The target is a Roadblock/LAMTOR2 domain-containing protein from Verrucomicrobiota.

Target sequence: MGQFPQLNQEDLDALDVAMSELLGKSEANVALLVEKAGYLIHQCGNQEAMDATTFATLGSNAYNAVQFMAQLVNEDNFTSLYQQGERYSTLIVNVDENALLVIVFPSHLTVGSMKYYAAPAARAIGERIQLASARAPGVGLDLADLDPADVQALFRKA

Starting minibinder sequence: MSEEEERERRRLRREAIEISERVLRAMEEVRRESSGDDKAVVDAMEMAEAKVRLAERRAARGDPEGFRHAILLYEGALDLLEAVLFYLR

Predicted complex (target, then binder):
Amino acid sequence: MGQFPQLNQEDLDALDVAMSELLGKSEANVALLVEKAGYLIHQCGNQEAMDATTFATLGSNAYNAVQFMAQLVNEDNFTSLYQQGERYSTLIVNVDENALLVIVFPSHLTVGSMKYYAAPAARAIGERIQLASARAPGVGLDLADLDPADVQALFRKA
Amino acid sequence: MSEEEERERRRLRREAIEISERVLRAMEEVRRESSGDDKAVVDAMEMAEAKVRLAERRAARGDPEGFRHAILLYEGALDLLEAVLFYLR
């Protein structure tokens, strides 16, 4: 597992555009960009009464467990997790080795349409993360060491 | 901080310490039982270690929210590690 790169303002703006376009086109309620260990990097939109930080951590935990399940059946290409509810559904897609995209949407929307809109968003996010990594190779952001006040500069709140 | 919130803080701190100790013991067991050449085990260990580092920083805040998030991260790490141990045995 690699190290999540440092992001500048241009990077954050590009992530916000990609995630906002996803929400606008798909009609999903909220999109969360999550560092794979469970750190919430960025949020667009909102879901009523949802604690986004807790949701991101639980989403990571669930994804990790399912990824291990995939390995038990010799599936090397596990890339998404879909949770279907009566009112709301959640899709978690892999962005790259360091990040997940978590999407909460009304259950009348199909997972097929959500995957369709999530794919270009995940690609755009991954490309931006790759650009950030290339700008300062070997220099990563240790999210576990961040002061909460400093982390505010990395996030755009909806 | 209210007396109720302070009691909850102390309870959460104690819980976080207890689960962190279980996580560290599970990690030691995986290291002892693994040959180090199984990709599934290596990947799971790296993820568990990343979750522990993040949990330690959340707990270092010293407030109830920090301890709650740390407990969630430790729970995720422990679940993964226990699954690995069943797999190895």

All structures and binding effects here are computed predictions, not experimental measurements.

## E75Q

Relative to the starting design, which serves as the first baseline, E75Q leaves the predicted association unchanged. Neither glutamate nor glutamine at this helix 3 position keeps a contact with the target, so the charge appears to matter little. The change is not kept.

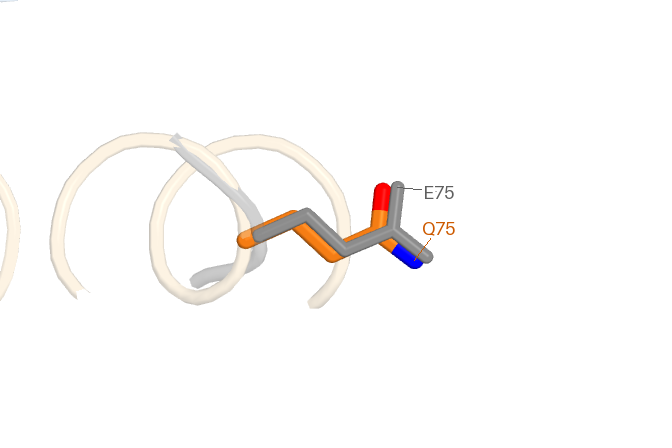
E75Q, with the old side chain gray and the new one orange; target residues, blue in close-ups, are too distant to appear here. These views use one predicted model apiece and draw its polar contacts as dashes; the discussion ignores those that don't recur across predictions.

## E56R

The E56R variant probably binds about as strongly as the baseline. Neither side chain settles against the target from this spot on helix 2, which may be why reversing the charge is tolerated. E56 stays.

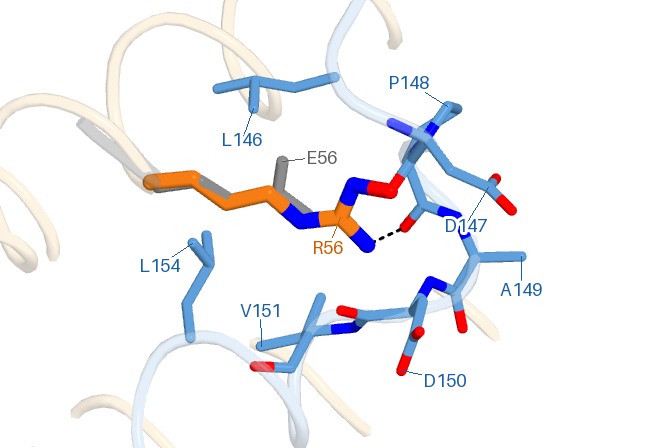
E56R, with the old binder overlaid on the new pose, near target residues L146 through V151 and L154.

## K51R

The K51R variant is predicted to be a far worse binder than the baseline. From helix 2, the lysine hydrogen-bonds to target S60, N61 and N64 and to the backbone of target A37, against which it also packs. Arginine yields no reliable bound structure, so its contacts cannot be read. It keeps the positive charge, but its broad, flat tip may not fit a site that suits lysine's compact amine. K51 stays.

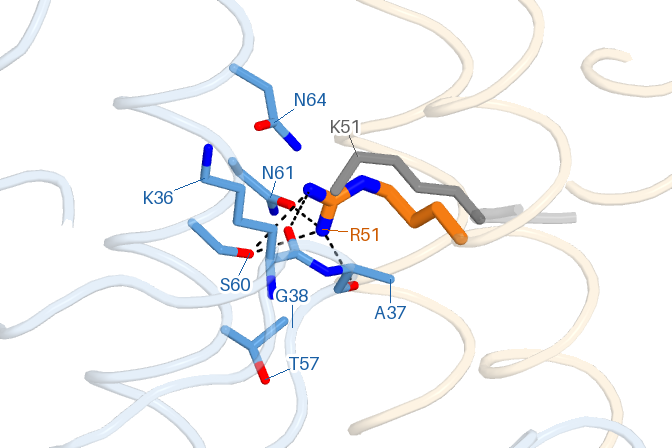
K51R among target K36, A37, G38, T57, S60, N61 and N64.

## E46K

The computed effect of E46K on binding is neutral. On helix 2, the glutamate's hydrogen bond to the backbone of target M1 gives way to lysine packing against the same residue. That bond seems replaceable, and the baseline is unchanged.

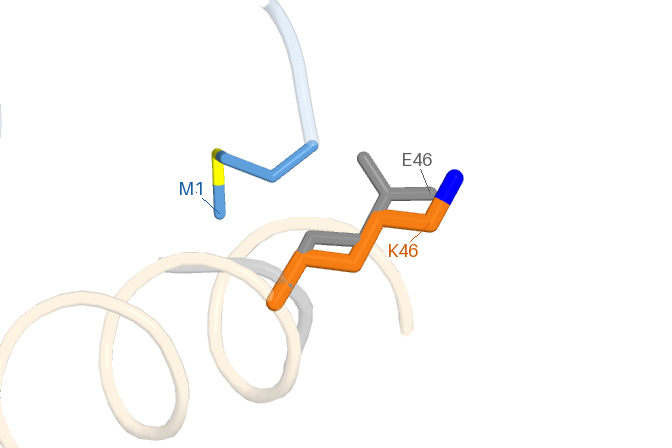
E46K beside target M1.

## Y87F

The Y87F form performs on a par with the baseline in the prediction. Both rings, near the end of helix 3, lie against target F68 and L72. This suggests that the hydrophobic patch has no need of the tyrosine hydroxyl. Y87 is retained.

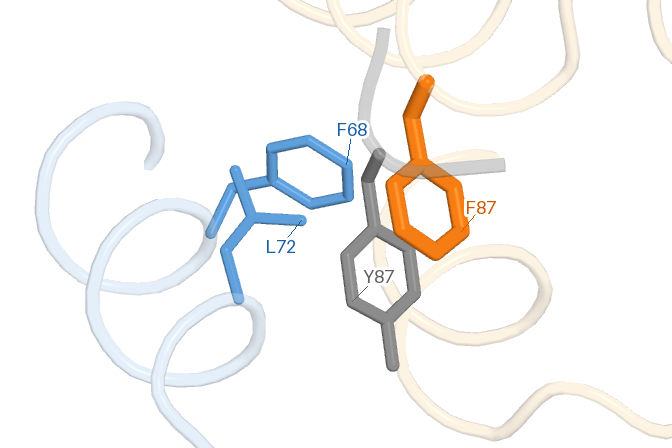
Y87F with target F68 and L72.

## H69R

Given H69R, the variant is expected to roughly equal the baseline in binding. The helix 3 arginine preserves the histidine's packing against target T53 and hydrogen bond to T54, and adds a salt bridge to target D51. Binder L72 gains contact with target T57 and L58, while binder R57 loses its packing with target A144. The added contacts bring no clear benefit, and H69 stays.

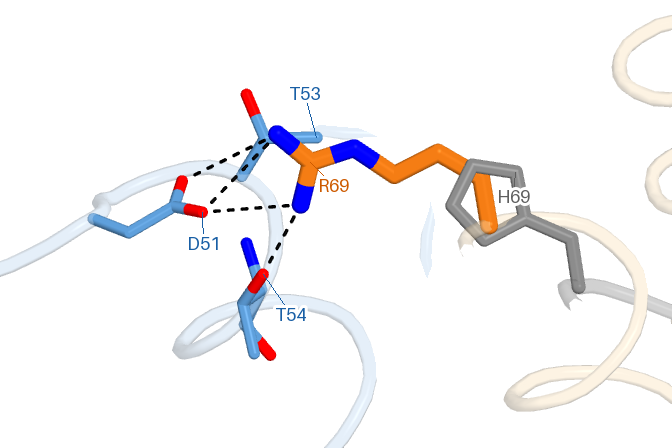
H69R near target D51, T53 and T54.

## A40V

Compared with the baseline, A40V does not appreciably alter the modelled association. Valine meets target F68 and Q71 from helix 2 as alanine does, so there appears to be room for a slightly larger side chain but no reward for it. A40 stays.

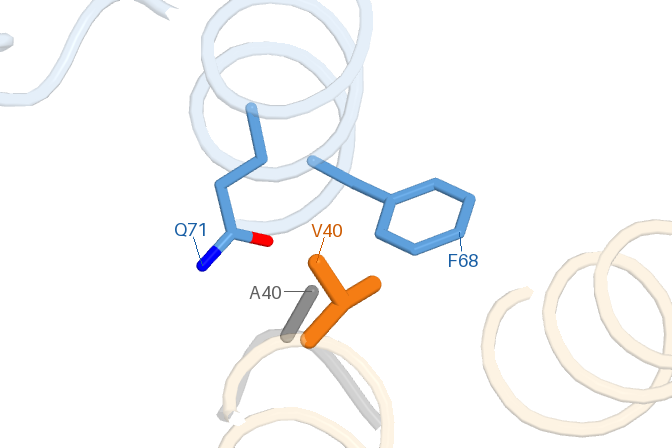
A40V beside target F68 and Q71.

## E46M

The E46M variant is predicted to bind about as strongly as the baseline. Methionine gives up the hydrogen bond to the backbone of target M1 and finds no lasting replacement. Together with E46K, this suggests that position 46 contributes little, and the change is dropped.

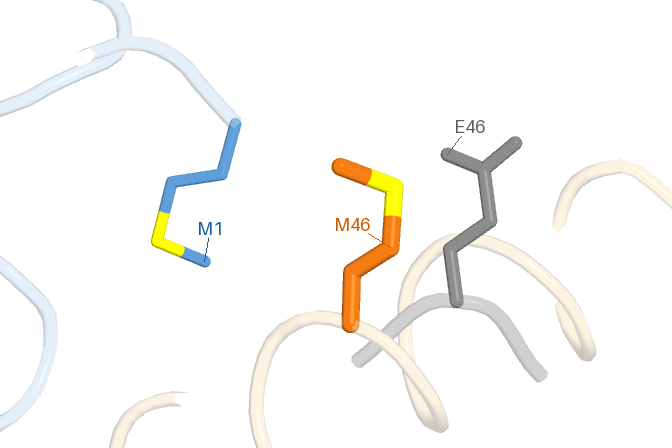
E46M near target M1.

## K51M

The K51M variant is modelled as a worse binder than the baseline. Methionine still rests against target A37 but cannot hydrogen-bond as lysine does to that backbone or to target S60, N61 and N64. Binder L54 gains packing with target A37, while binder R57 and R58 lose theirs with target A144 and Y39, respectively. Taken with K51R, this implies that the site needs both lysine's shape and its amine. K51 stays.

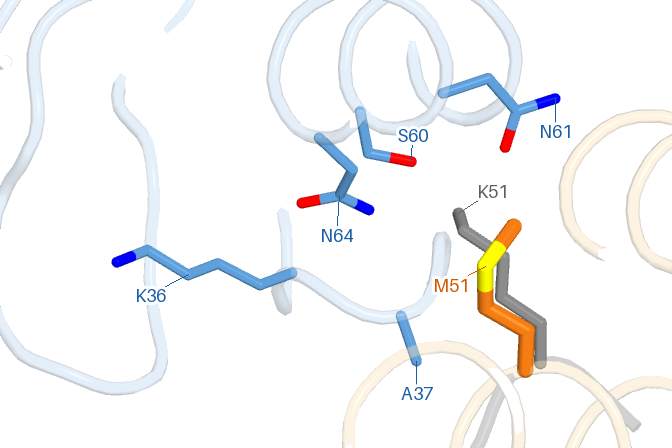
K51M among target K36, A37, S60, N61 and N64.

## L80W

The predicted effect of L80W is unfavorable for binding. The helix 3 tryptophan keeps leucine's contact with target F68 and also reaches target N64, but binder A40 loses contact with target Q71. The bulky ring may disturb the fit of the neighboring helix. L80 is retained.

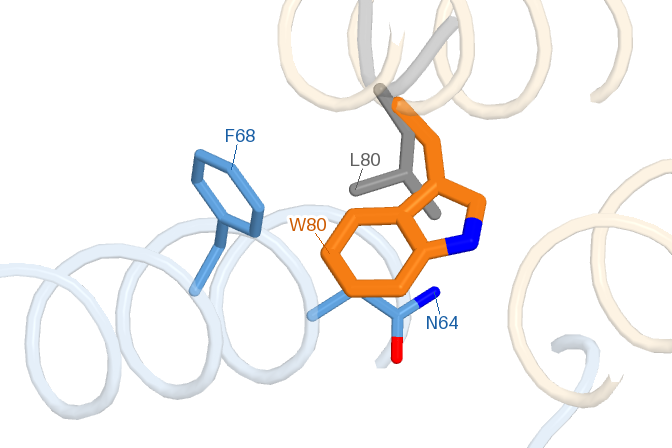
L80W with target N64 and F68.

## L73V

The L73V form is predicted to perform better against the target than the baseline. Leucine at this helix 3 position packs against target T57, whereas valine only grazes target A37, T57 and N61. Elsewhere, binder L54, A59 and L72 gain packing with target A37, F155 and T57, respectively, while binder M47 leaves target A37. The shorter side chain may let the surrounding surfaces settle together. L73V enters the baseline.

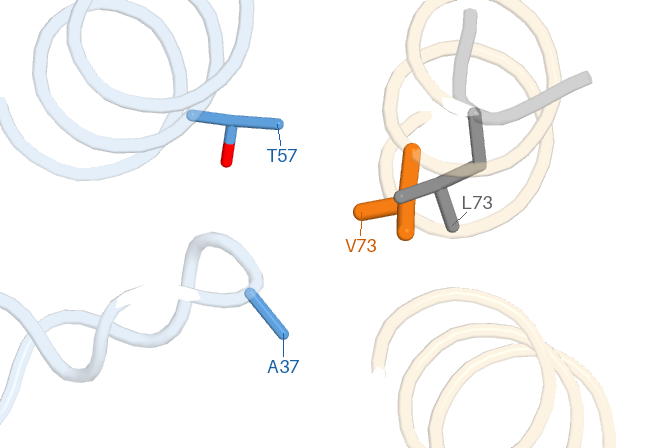
L73V near target A37 and T57.

## A40Y

With A40Y, the variant is expected to fall short of the new baseline in binding. Tyrosine keeps the contact with target Q71 but loses the one with target F68. Since valine is tolerated here, the ring probably exceeds the available space. A40 stays.

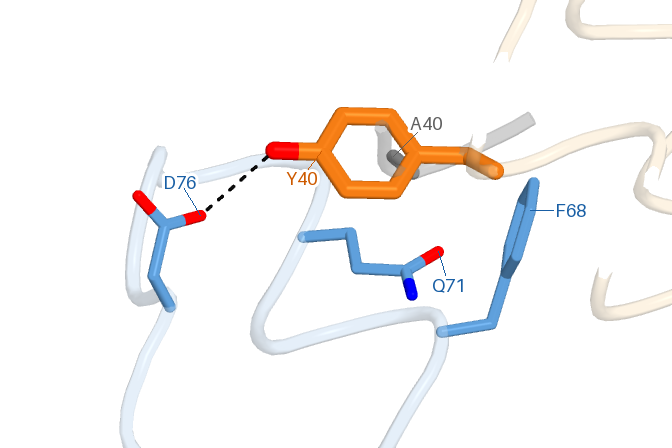
A40Y with target F68, Q71 and D76.

## L72F

Relative to the baseline, L72F in the binder's helix 3 greatly weakens the predicted association. Both residues pack against target T54, T57 and L58 and hydrogen-bond through their backbone to target N61. Binder H69 shifts its packing from target T53 to Y39, and binder L54 gains target L143. These contacts do not explain so large a loss, though the rigid ring may fit poorly. The leucine stays.

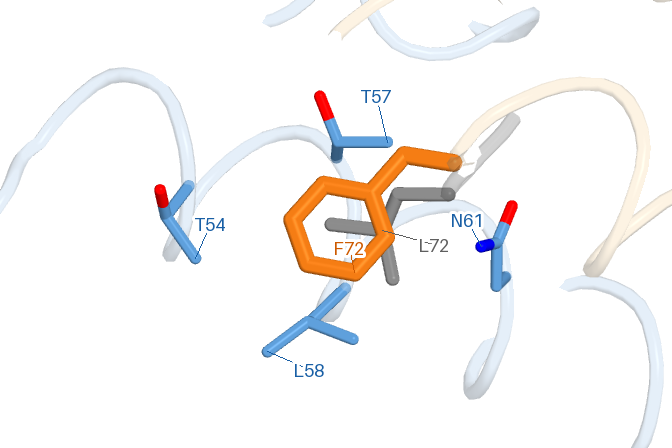
Binder L72F among target T54, T57, L58 and N61.

## R58Q

The R58Q variant is predicted to bind more strongly than the baseline. In the current background, arginine at this helix 2 position only brushes target Y39, and glutamine does the same. The new contact lies elsewhere, between binder R53 and target L143. A shorter, neutral side chain may help the helix meet that target loop, although the link is indirect. R58Q joins L73V in the baseline.

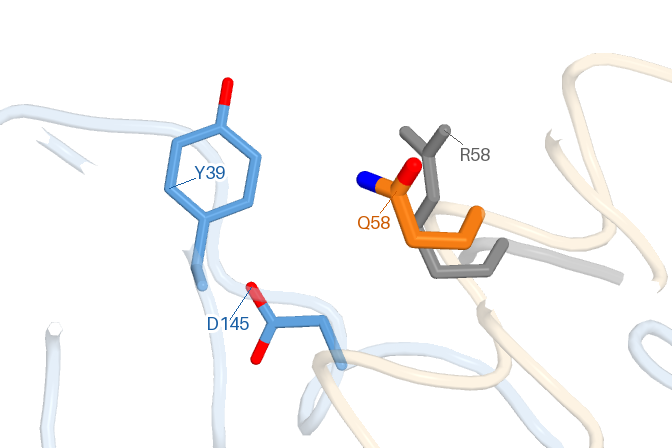
R58Q near target Y39 and D145.

## Y74W

The Y74W variant is computed to be about as good a binder as the baseline. On helix 3, tryptophan turns a glancing contact with target F155 into fuller packing, but binder R53 loses target L143. The two effects may cancel, and Y74 stays.

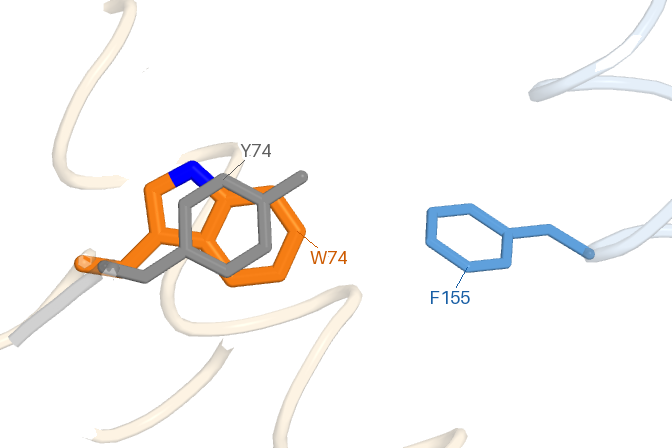
Y74W beside target F155.

## Y74L

The modelled effect of Y74L on binding is neutral. Leucine also packs against target F155 more fully than tyrosine does. On binder helix 1, I17 gains packing with target R156, S20 gains it with target F155, and E21 hydrogen-bonds to target Q152. More contact with this end of the target again brings no evident advantage, and the change is not kept.

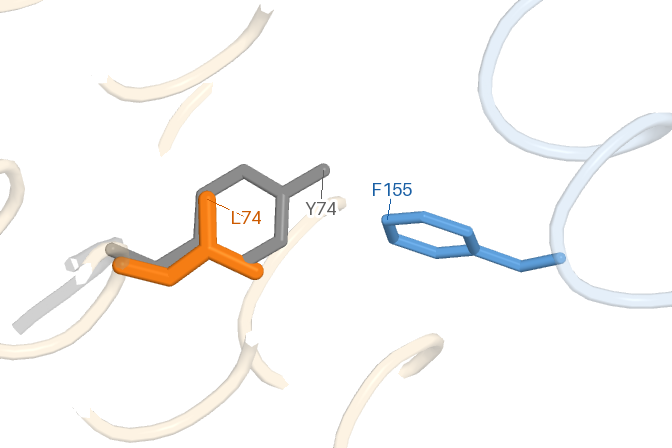
Y74L beside target F155.

## M27L and F86M

The form carrying M27L and F86M is predicted to perform better than the baseline. Neither position 27 on helix 1 nor position 86 on helix 3 holds a stable target contact before or after. The only gain is binder A50 packing against target M1, which hardly explains the result. An effect on the binder's own helical packing is possible, but neither change can be credited alone. Both are kept.

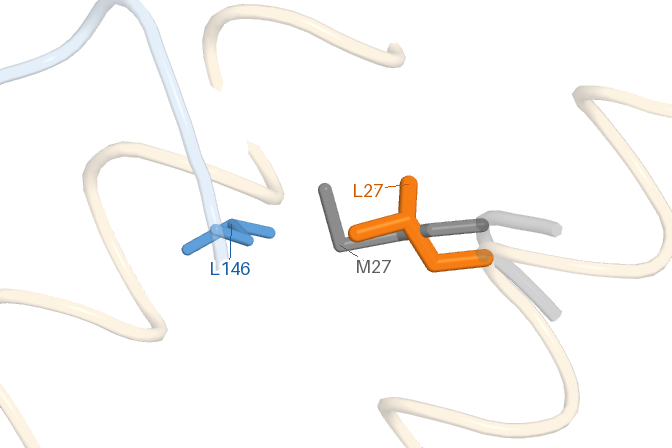
M27L near target L146.

## The resulting design

The best design carries M27L, R58Q, L73V and F86M. It is predicted to bind far better than the starting design, and its interface is modelled with confidence.

Final sequence: MSEEEERERRRLRREAIEISERVLRALEEVRRESSGDDKAVVDAMEMAEAKVRLAERQAARGDPEGFRHAILVYEGALDLLEAVLMYLR

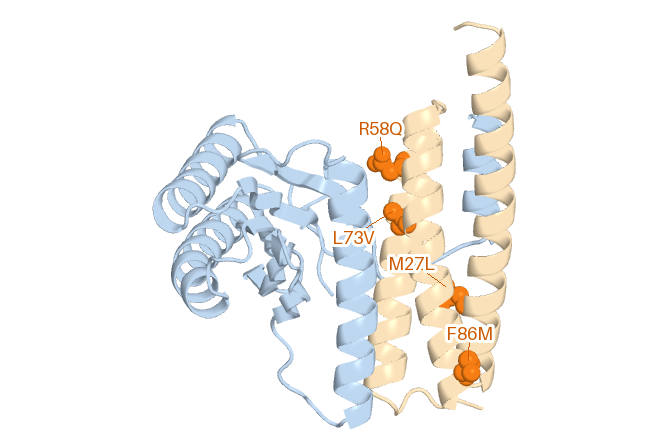
The whole final complex, with the target pale blue, the binder pale orange and the side chains changed from the start as orange spheres.

## What this target wants

The predictions favor lysine at binder position 51, bonding to target S60, N61, N64 and the A37 backbone. They also favor leucine at binder position 72, against target T54, T57 and L58. Around these, binder M47, L54 and H69 cover the stretch from target K36 to Y39, though of these only position 69 is tested, and it accepts arginine.

Target F68 forms a hydrophobic center for binder A40, L80, A83, V84 and Y87. Here the predictions favor alanine or valine at 40 and leucine at 80, and accept tyrosine or phenylalanine at 87. Binder positions 46, 56, 74 and 75 tolerate the substitutions tried.

The predicted gains come from residues with little direct contact: the smaller valine at 73, the neutral glutamine at 58, and the L27 and M86 pair. Extra contacts alone are a poor guide. The predictions argue against arginine or methionine at 51, and against the larger aromatic side chains tried at 40, 72 and 80.